Binder design against an N-formylglutamate amidohydrolase

The target was an actinomycete N-formylglutamate amidohydrolase, or possibly one domain of it, and the binder was a 72-residue helical minibinder.

Target sequence: MVFHVLPGDPGSPVILHVPHASRELTERARAGLLVDDAELSDELDNLTDAHTDLIALRAAGGSPVRPWTFANGLSRLVVDPERFPDEREEMRAAGMGAVYTHGYAGRRLRASADDQALIDEHFHPYGKAISDLVTERLAATGRAVIVDVHSYPTLRLPYELHGDGPRPQICLGADDFHTPPALLDEARTAFAGYETAVNTPFAGAYIPLTHHGRDEAVTALMVEIRRDTYMTEPAGPPHEGLGEIADALTALIAAVQPPHRADAKHAAGAPSRCRRPAP

Starting binder: MDDLAAEIFEMLREEFGSGNFIRILPKVQKLSDEELEEVIRRVRKLAEESGGPRAIIYKLVLEMLELERRRR

Structure prediction before any mutation:
């Protein structure tokens, strides 16, 4: 399966998005990678947001009004569904656009990013499915709230394009159009027990391309969790901190479940661009 | 335990930490109420018999299974 949808309560506007937790490759995708099994394991160990599926599942399980969950069934090494498929995507400079050509430390993974079969089989169906879920949440509740669940390495890795800025325990990614100040404030409150920063080291939030910059009722926030808060790195097991992270995420979900108050002054012109998703 | 429930239990026991954990959930949703109770019982036993990181994972799995039971 390219993706998995876990149903939430019919009245919930909340979608937990888990794009980078899986290590699974298709036979076709594995055959296209220029690395041996040991090199592949090293890439998966460093690039996988390990256990973020468990964080999202526990957070949903603790929620009285259950959010919906949308998760990637495949590794980001097959396709990265959060990338822009074109020049808007800054990670293309690192060889990590929609189809990766290079790994976390510049190892060549593929000869070319131009693989229409991967795009047609995985990138487009994923994008359509999450867009359809957003549309359905809008129809059912009048809004959609995407909480984009990621983790990032405690020590900076070579693929990171931005400098040696702060590495908070929780990085909150916000989009100028899709992340209202109230949503960001709720996230700060939910994660008050952690060191937080906004849009550093990773900026932006994931919005399906068909909704991007178009509908104020679609809101989004990225939660980038520093991996030492919940697991042994790079690919070790979770530790007891995972429960605390998931409980904070439950608090965020609960805070946004009531009908979101419309900002009467939020009708200004659309922002020009979505900020880039986390790596 | 029938074939589906046995398959799910073995997947849960073997695939912890793989990041493929969420793909098991559609299979869990297909279990009968009796099958779901048997999987819950076995996972609870694993959680009790395991230590350290494995116990943490099995307890999280158990919470997920109990959530599915409450949906029914």
């Amino acid at each position: 399966m390219v993706f998995h949808v876990l149903p939430g309560d019919p009245g919930s506007p909340v979608i937990l998005h888990v794009p980078h937790a899986s290590r699974e490759l298709t036979e076709r995708a594995r055959a296209g990678l220029l690395v041996d099994d040991a090199e592949l394991s090293d890439e998966l160990d460093n690039l996988t947001d390990a256990h973020t599926d468990l964080i999202a599942l526990r957070a949903a399980g603790g929620s009285p009004v259950r959010p919906w969950t949308f998760a990637n069934g495949l590794s980001r090494l097959v396709v990265d569904p959060e990338r822009f498929p074109d020049e808007r995507e800054e990670m293309r400079a690192a060889g990590m656009g929609a189809v990766y050509t290079h790994g976390y430390a510049g190892r060549r993974l593929r000869a070319s990013a131009d693989d229409q079969a991967l795009i047609d089989e995985h990138f487009h169906p994923y994008g359509k499915a999450i867009s359809d879920l957003v549309t359905e949440r809008l129809a059912a509740t009048g809004r959609a709230v995407i909480v984009d669940v990621h983790s990032y390495p405690t020590l900076r890795l070579p693929y990171e394009l931005h400098g040696d800025g702060p590495r908070p325990q929780i990085c909150l990614g916000a989009d100028d159009f899709h992340t209202p100040p109230a949503l960001l404030d709720e996230a700060r409150t939910a994660f008050a027990g952690y060191e937080t920063a906004v849009n550093t080291p990773f900026a932006g939030a994931y919005i399906p391309l068909t909704h991007h910059g178009r509908d104020e009722a679609v809101t989004a926030l990225m939660v980038e969790i520093r991996r030492d808060t919940y697991m042994t790195e790079p690919a070790g097991p979770p530790h007891e901190g995972l429960g605390e992270i998931a409980d904070a995420l439950t608090a965020l979900i609960a805070a946004v479940q009531p009908p979101h108050r419309a900002d009467a002054k939020h009708a200004a012109g659309a922002p020009s661009r979505c900020r880039r998703p986390a790596p | 335990m029938d074939d589906l429930a046995a398959e799910i239990f073995e997947m849960l026991r073997e695939e912890f930490g793989s990041g493929n954990f969420i793909r098991i959930l559609p299979k869990v949703q297909k279990l009968s109420d009796e099958e779901l109770e048997e999987v819950i019982r076995r996972v609870r036993k694993l959680a009790e018999e395991s230590g350290g990181p494995r116990a943490i994972i099995y307890k999280l799995v158990l919470e997920m299974l109990e959530l599915e039971r409450r949906r029914r």

The target's site combined strand residues (H4, L6, V18, T69, A71), a helix running from D53 to G62, and loops bearing S22, R66, P237 and P238. The binder faced it with helix 2, the preceding loop and helix 4. All structures here were modelled, and every effect on binding is a prediction, not a measurement. Each mutant was built from and compared with the incumbent, the best design so far. Residues belong to the binder unless assigned to the target.

1. G17E/N20D/L67F was strongly disfavored by the calculation. Originally, loop residue N20 hydrogen-bonded to target S22, G17 grazed target R23, and L67 in helix 4 lay against target G61. The mutant could not be placed reliably. Two new carboxylates near target E24 and D53 may have been repelled.

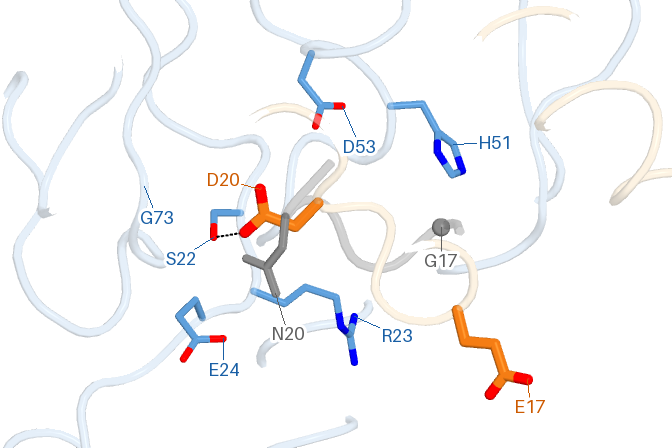
N20D and G17E near target S22, R23, E24 and D53, with old side chains gray, new ones orange and target residues blue. These views use one predicted model apiece and draw its polar contacts as dashes; only those that persist from model to model count as bonds in the text.

2. M64L/L67D/R71F, all in helix 4, was far superior by the score and became the incumbent. R71 had sat beside target R66, positive against positive, whereas F71 rested on target R66 and G61. L64 kept methionine's contact with target L57 and added target R58. D67 still touched target G61, and R70 gained a hydrogen bond to that glycine's backbone. Relief of charge repulsion plausibly helped, though no substitution was tested alone.

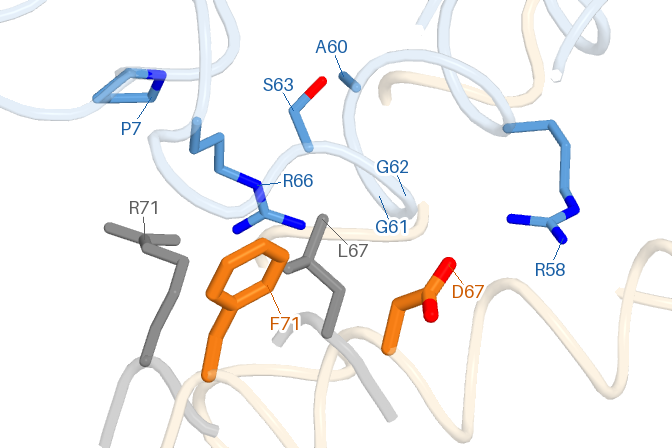
R71F and L67D beside target G61 and R66.

3. With F21Y/L25M in helix 2, the modelled interaction got stronger, and this mutant took over. Y21 kept the backbone hydrogen bond to target D53 and the contact with target L54, but lost target L57. M25, like leucine, touched target L6 and L57. Nearby, I22 exchanged target L6 for V18 and D53, and Q29 reached target L6, suggesting that the helix had settled into a closer fit.

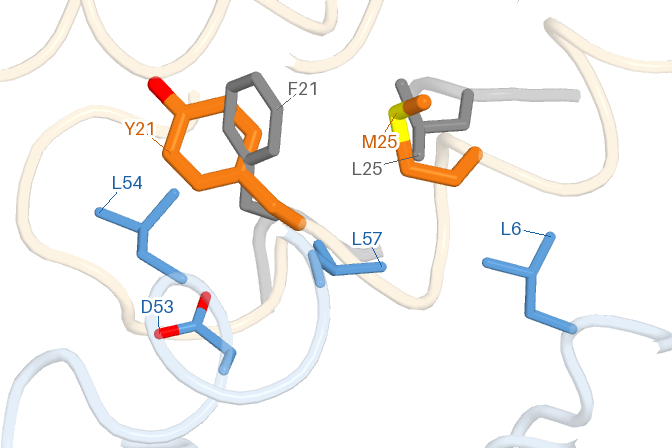
F21Y and L25M with target L6, D53, L54 and L57.

4. L60V/E63D/D67Y was far inferior by the score. In helix 4, the shorter V60 left target L242 for L54 and R58. D63 preserved the salt bridge to target R58, and Y67 added a hydrogen bond to the backbone of target R66. However, I22, M25 and P26 each lost a hydrophobic partner, so the changes may have unsettled helix 2.

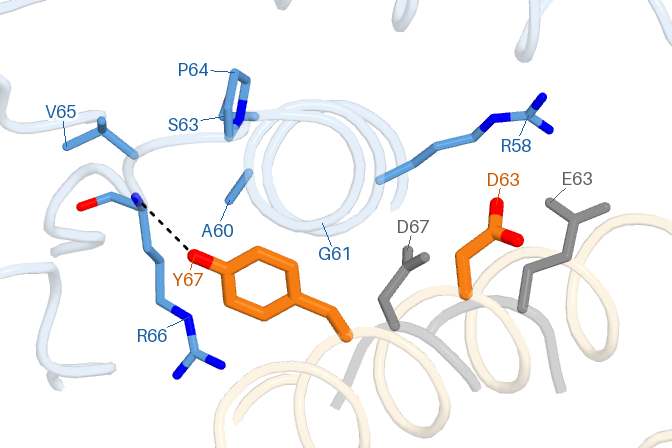
D67Y and E63D near target R58, G61 and R66.

5. The calculation heavily disfavored I22E/R23I, in helix 2. I22 had nestled among target H4, V18, D53, L57, T69 and A71, while R23 lay against target H4. No dependable complex emerged. Burying a carboxylate in a largely nonpolar pocket, next to an aspartate, was probably costly.

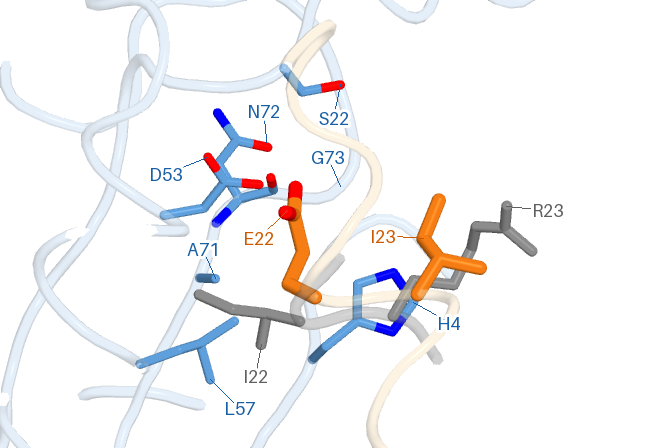
I22E and R23I near target H4, D53, L57 and A71.

6. I22T/P53F/F71E also scored as far inferior, and its position on the target was uncertain. It put a smaller, polar residue in the I22 pocket, a bulky ring where P53 had met target P237, and a charge where F71 had covered target G61 and R66. Any could have contributed, but both replacements of I22 fitted a need for nonpolar bulk there.

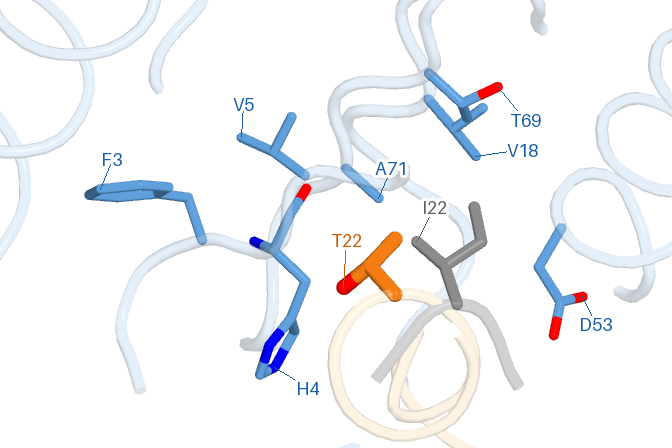
I22T, laid onto the earlier design's pose, among target H4, V18, D53, T69 and A71.

7. E63L/L64G made the modelled interaction much weaker. E63 had formed a salt bridge with target R58, and L64 had leaned on target L57 and R58. The mutant found no convincing placement. Glycine removed a hydrophobic side chain and probably loosened helix 4.

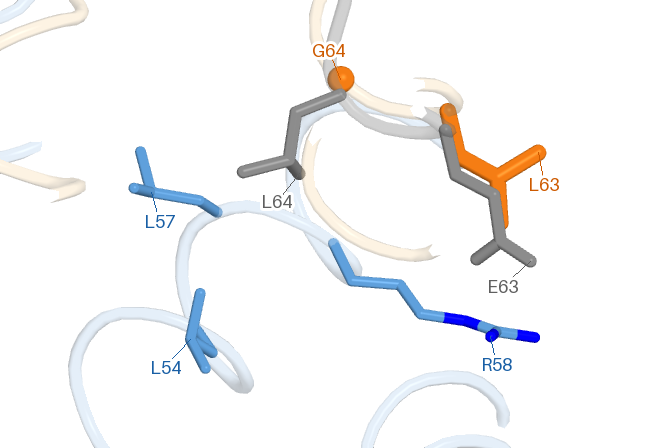
L64G and E63L opposite target L54, L57 and R58.

8. P26A/E63H was favored by the calculation and became the incumbent. P26 in helix 2 had rested on target L6, which A26 only brushed. H63 lay against target R58 without the salt bridge, showing that this charge pair was dispensable. Y21 gained contact with target D53, and L60 with target P238. Alanine may have suited the helix better than proline, but the two effects were not separated.

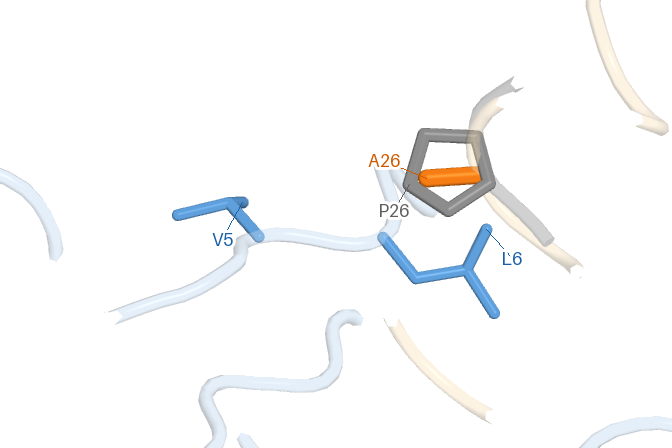
P26A beside target V5 and L6.

9. For F16K/Q29H/E38D, the modelled interaction got weaker. Q29 in helix 2 had touched target L6 and hydrogen-bonded to the backbone of target P7, and H29 did neither. In the loop, K16 made a new salt bridge to target D45, but S18 and N20 lost hydrogen bonds. Position 38 in helix 3 had no lasting target contact either way. The lost bonds apparently outweighed the new charge pair.

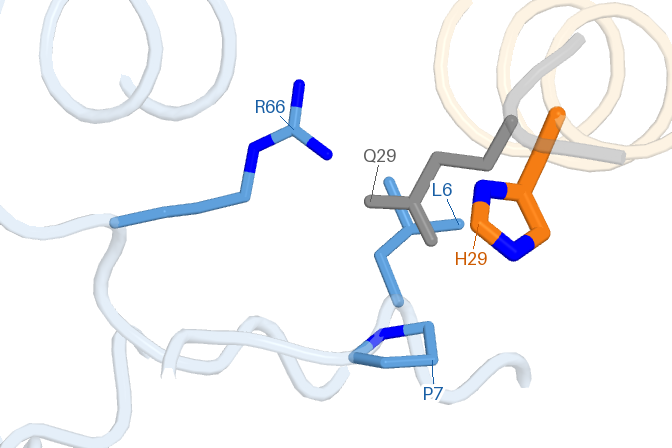
Q29H near target L6, P7 and R66.

10. P53Y/I56Q left the score essentially unchanged, so the incumbent stayed. In helix 4, Y53 kept proline's contact with target P237, reached target H51 and G236, and hydrogen-bonded to the latter's backbone. Q56 retained target P238 but lost P237, and R70 lost its bond to target G61. Gains and losses may have cancelled.

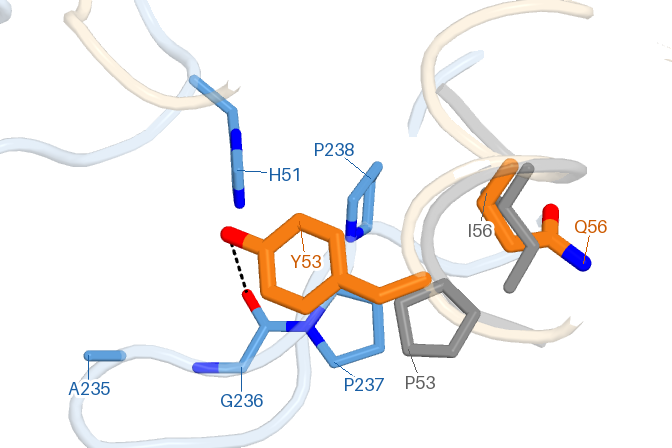
P53Y and I56Q near target H51, G236, P237 and P238.

11. Y21F/L64M/F71Y was neither favored nor disfavored, and was not kept. F21 made the same contacts as tyrosine, suggesting that the hydroxyl mattered little. M64 held target L57 while trading target R58 for L54. Y71 kept the ring's contacts and added hydrogen bonds to the backbone of target A60 and S63, while N20 and Q29 each lost one.

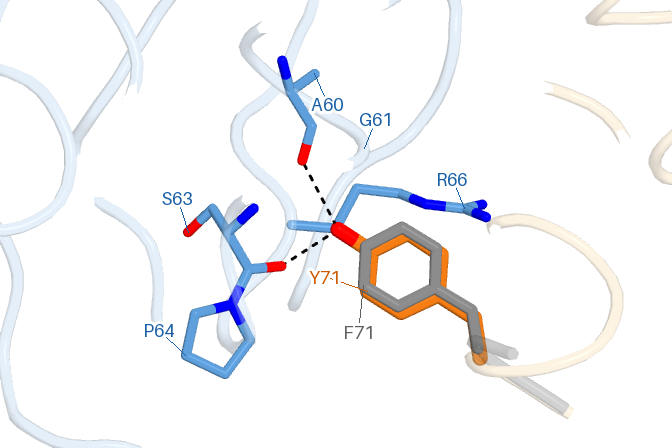
F71Y among target A60, G61, S63 and R66.

12. D67H/E68Y/R70S, near the end of helix 4, was inferior by the score. E68 had formed a salt bridge with target R66, and R70 had hydrogen-bonded to the backbone of target G61. Neither replacement held a steady contact. H67 stayed against target G61 and bonded to its backbone, which apparently did not compensate.

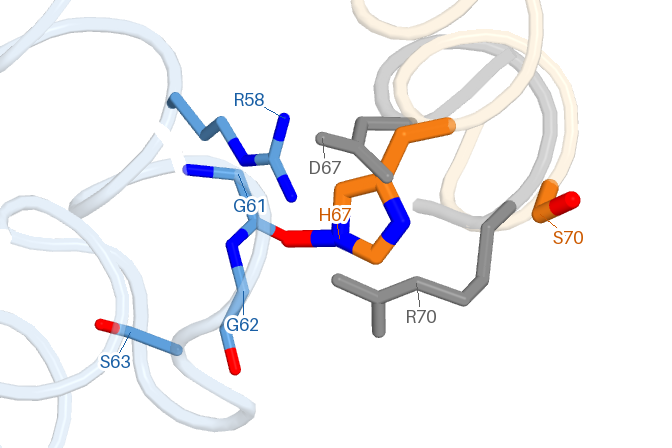
D67H and R70S near target R58, G61 and G62.

13. N20Y/H63Y weakened the modelled interaction greatly. N20 had hydrogen-bonded to target S22 and, through a backbone bond, to target D53, whereas Y20 merely skimmed target E24 and D53. S18 switched partners, and I22 lost target V18. Since Y63 met target R58 much as histidine had, the disturbed loop was the likelier cause.

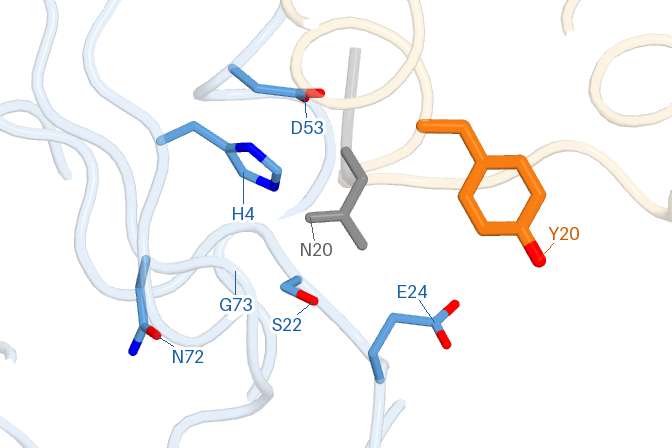
N20Y near target S22, E24 and D53.

14. G19R/N20T/H63D was sharply disfavored by the calculation. G19 had lightly touched target A21, S22 and D53, but R19 found no stable partner. T20 lost both of asparagine's hydrogen bonds, and S18 lost its backbone bond to target R23. D63 restored a salt bridge to target R58 without rescuing the mutant. The loop may have depended on backbone shapes that glycine and asparagine adopt readily.

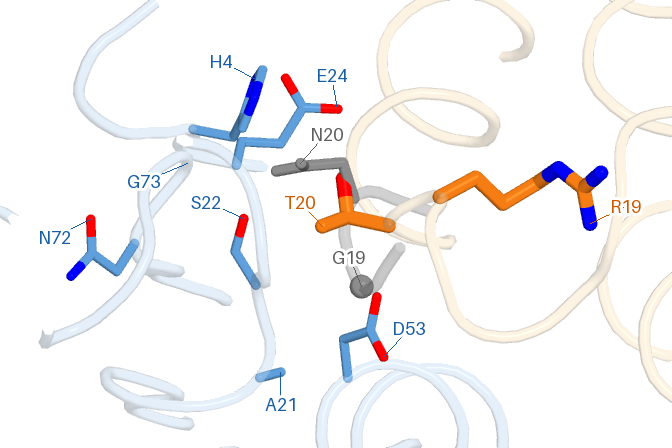
N20T and G19R near target A21, S22 and D53.

15. Q29E/L64P proved far inferior by the score. E29 only grazed target L6, P7 and R66, lacking the amide that could donate a hydrogen bond to the backbone of target P7. P64 still touched target L57 and R58, but proline probably distorted helix 4, where I56 lost target P238.

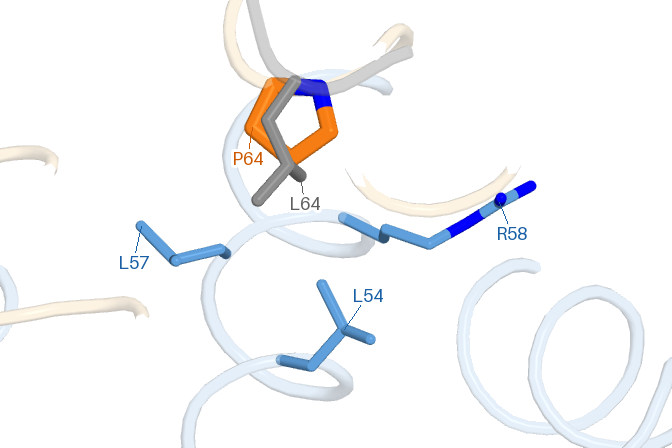
L64P opposite target L54, L57 and R58.

16. With S18G/L60F, the modelled interaction was about as strong as before, and the incumbent remained. G18 kept the backbone-to-backbone hydrogen bond with target R23, which needed no side chain. F60, like leucine, contacted target P238 and L242, so this patch seemed to accept a larger hydrophobic residue.

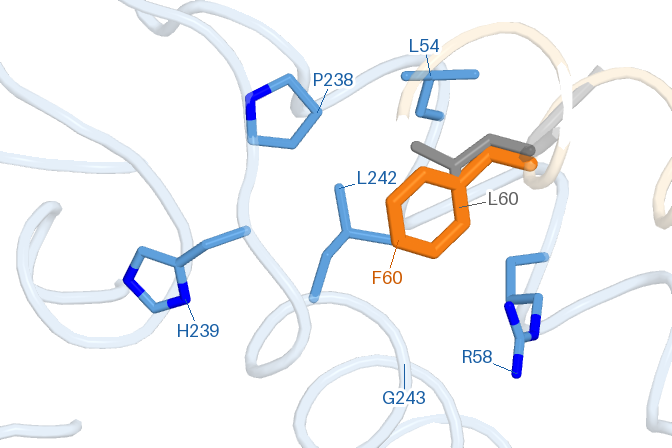
L60F near target L54, R58, P238 and L242.

The best design was mutant 8, carrying F21Y/L25M/P26A/E63H/M64L/L67D/R71F. It was far superior to the start by the score, and its interface was predicted with confidence.

Final binder: MDDLAAEIFEMLREEFGSGNYIRIMAKVQKLSDEELEEVIRRVRKLAEESGGPRAIIYKLVLHLLEDERRFR

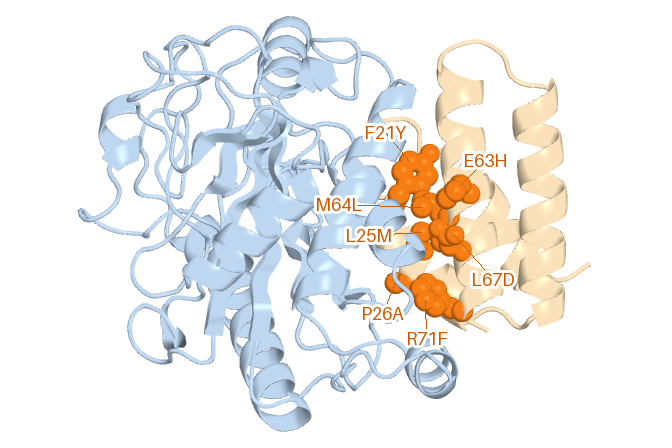
The final complex, with the target pale blue, the binder pale orange and side chains that differ from the start as orange spheres.

Because substitutions always came in groups, the positional preferences are inferences. In the loop and helix 2, the predictions favored N20 for hydrogen bonding near target S22 and D53, an aromatic ring at 21 against target L54, and I22 in the pocket lined by target V18, L57 and A71. They also favored M25 against target L57, alanine at 26, and the Q29 amide beside target P7.

Along helix 4, they favored leucine or phenylalanine at 60 for target P238 and L242, leucine or methionine at 64 for target L57, and an uncharged aromatic ring at 71 over target G61 and R66. H63 sufficed opposite target R58, while E68 and R70 supplied polar links to target R66 and G61. The predictions argued against replacing N20, putting a polar residue at 22, placing glycine or proline at 64, and adding peripheral salt bridges or hydrogen bonds at the expense of these central contacts.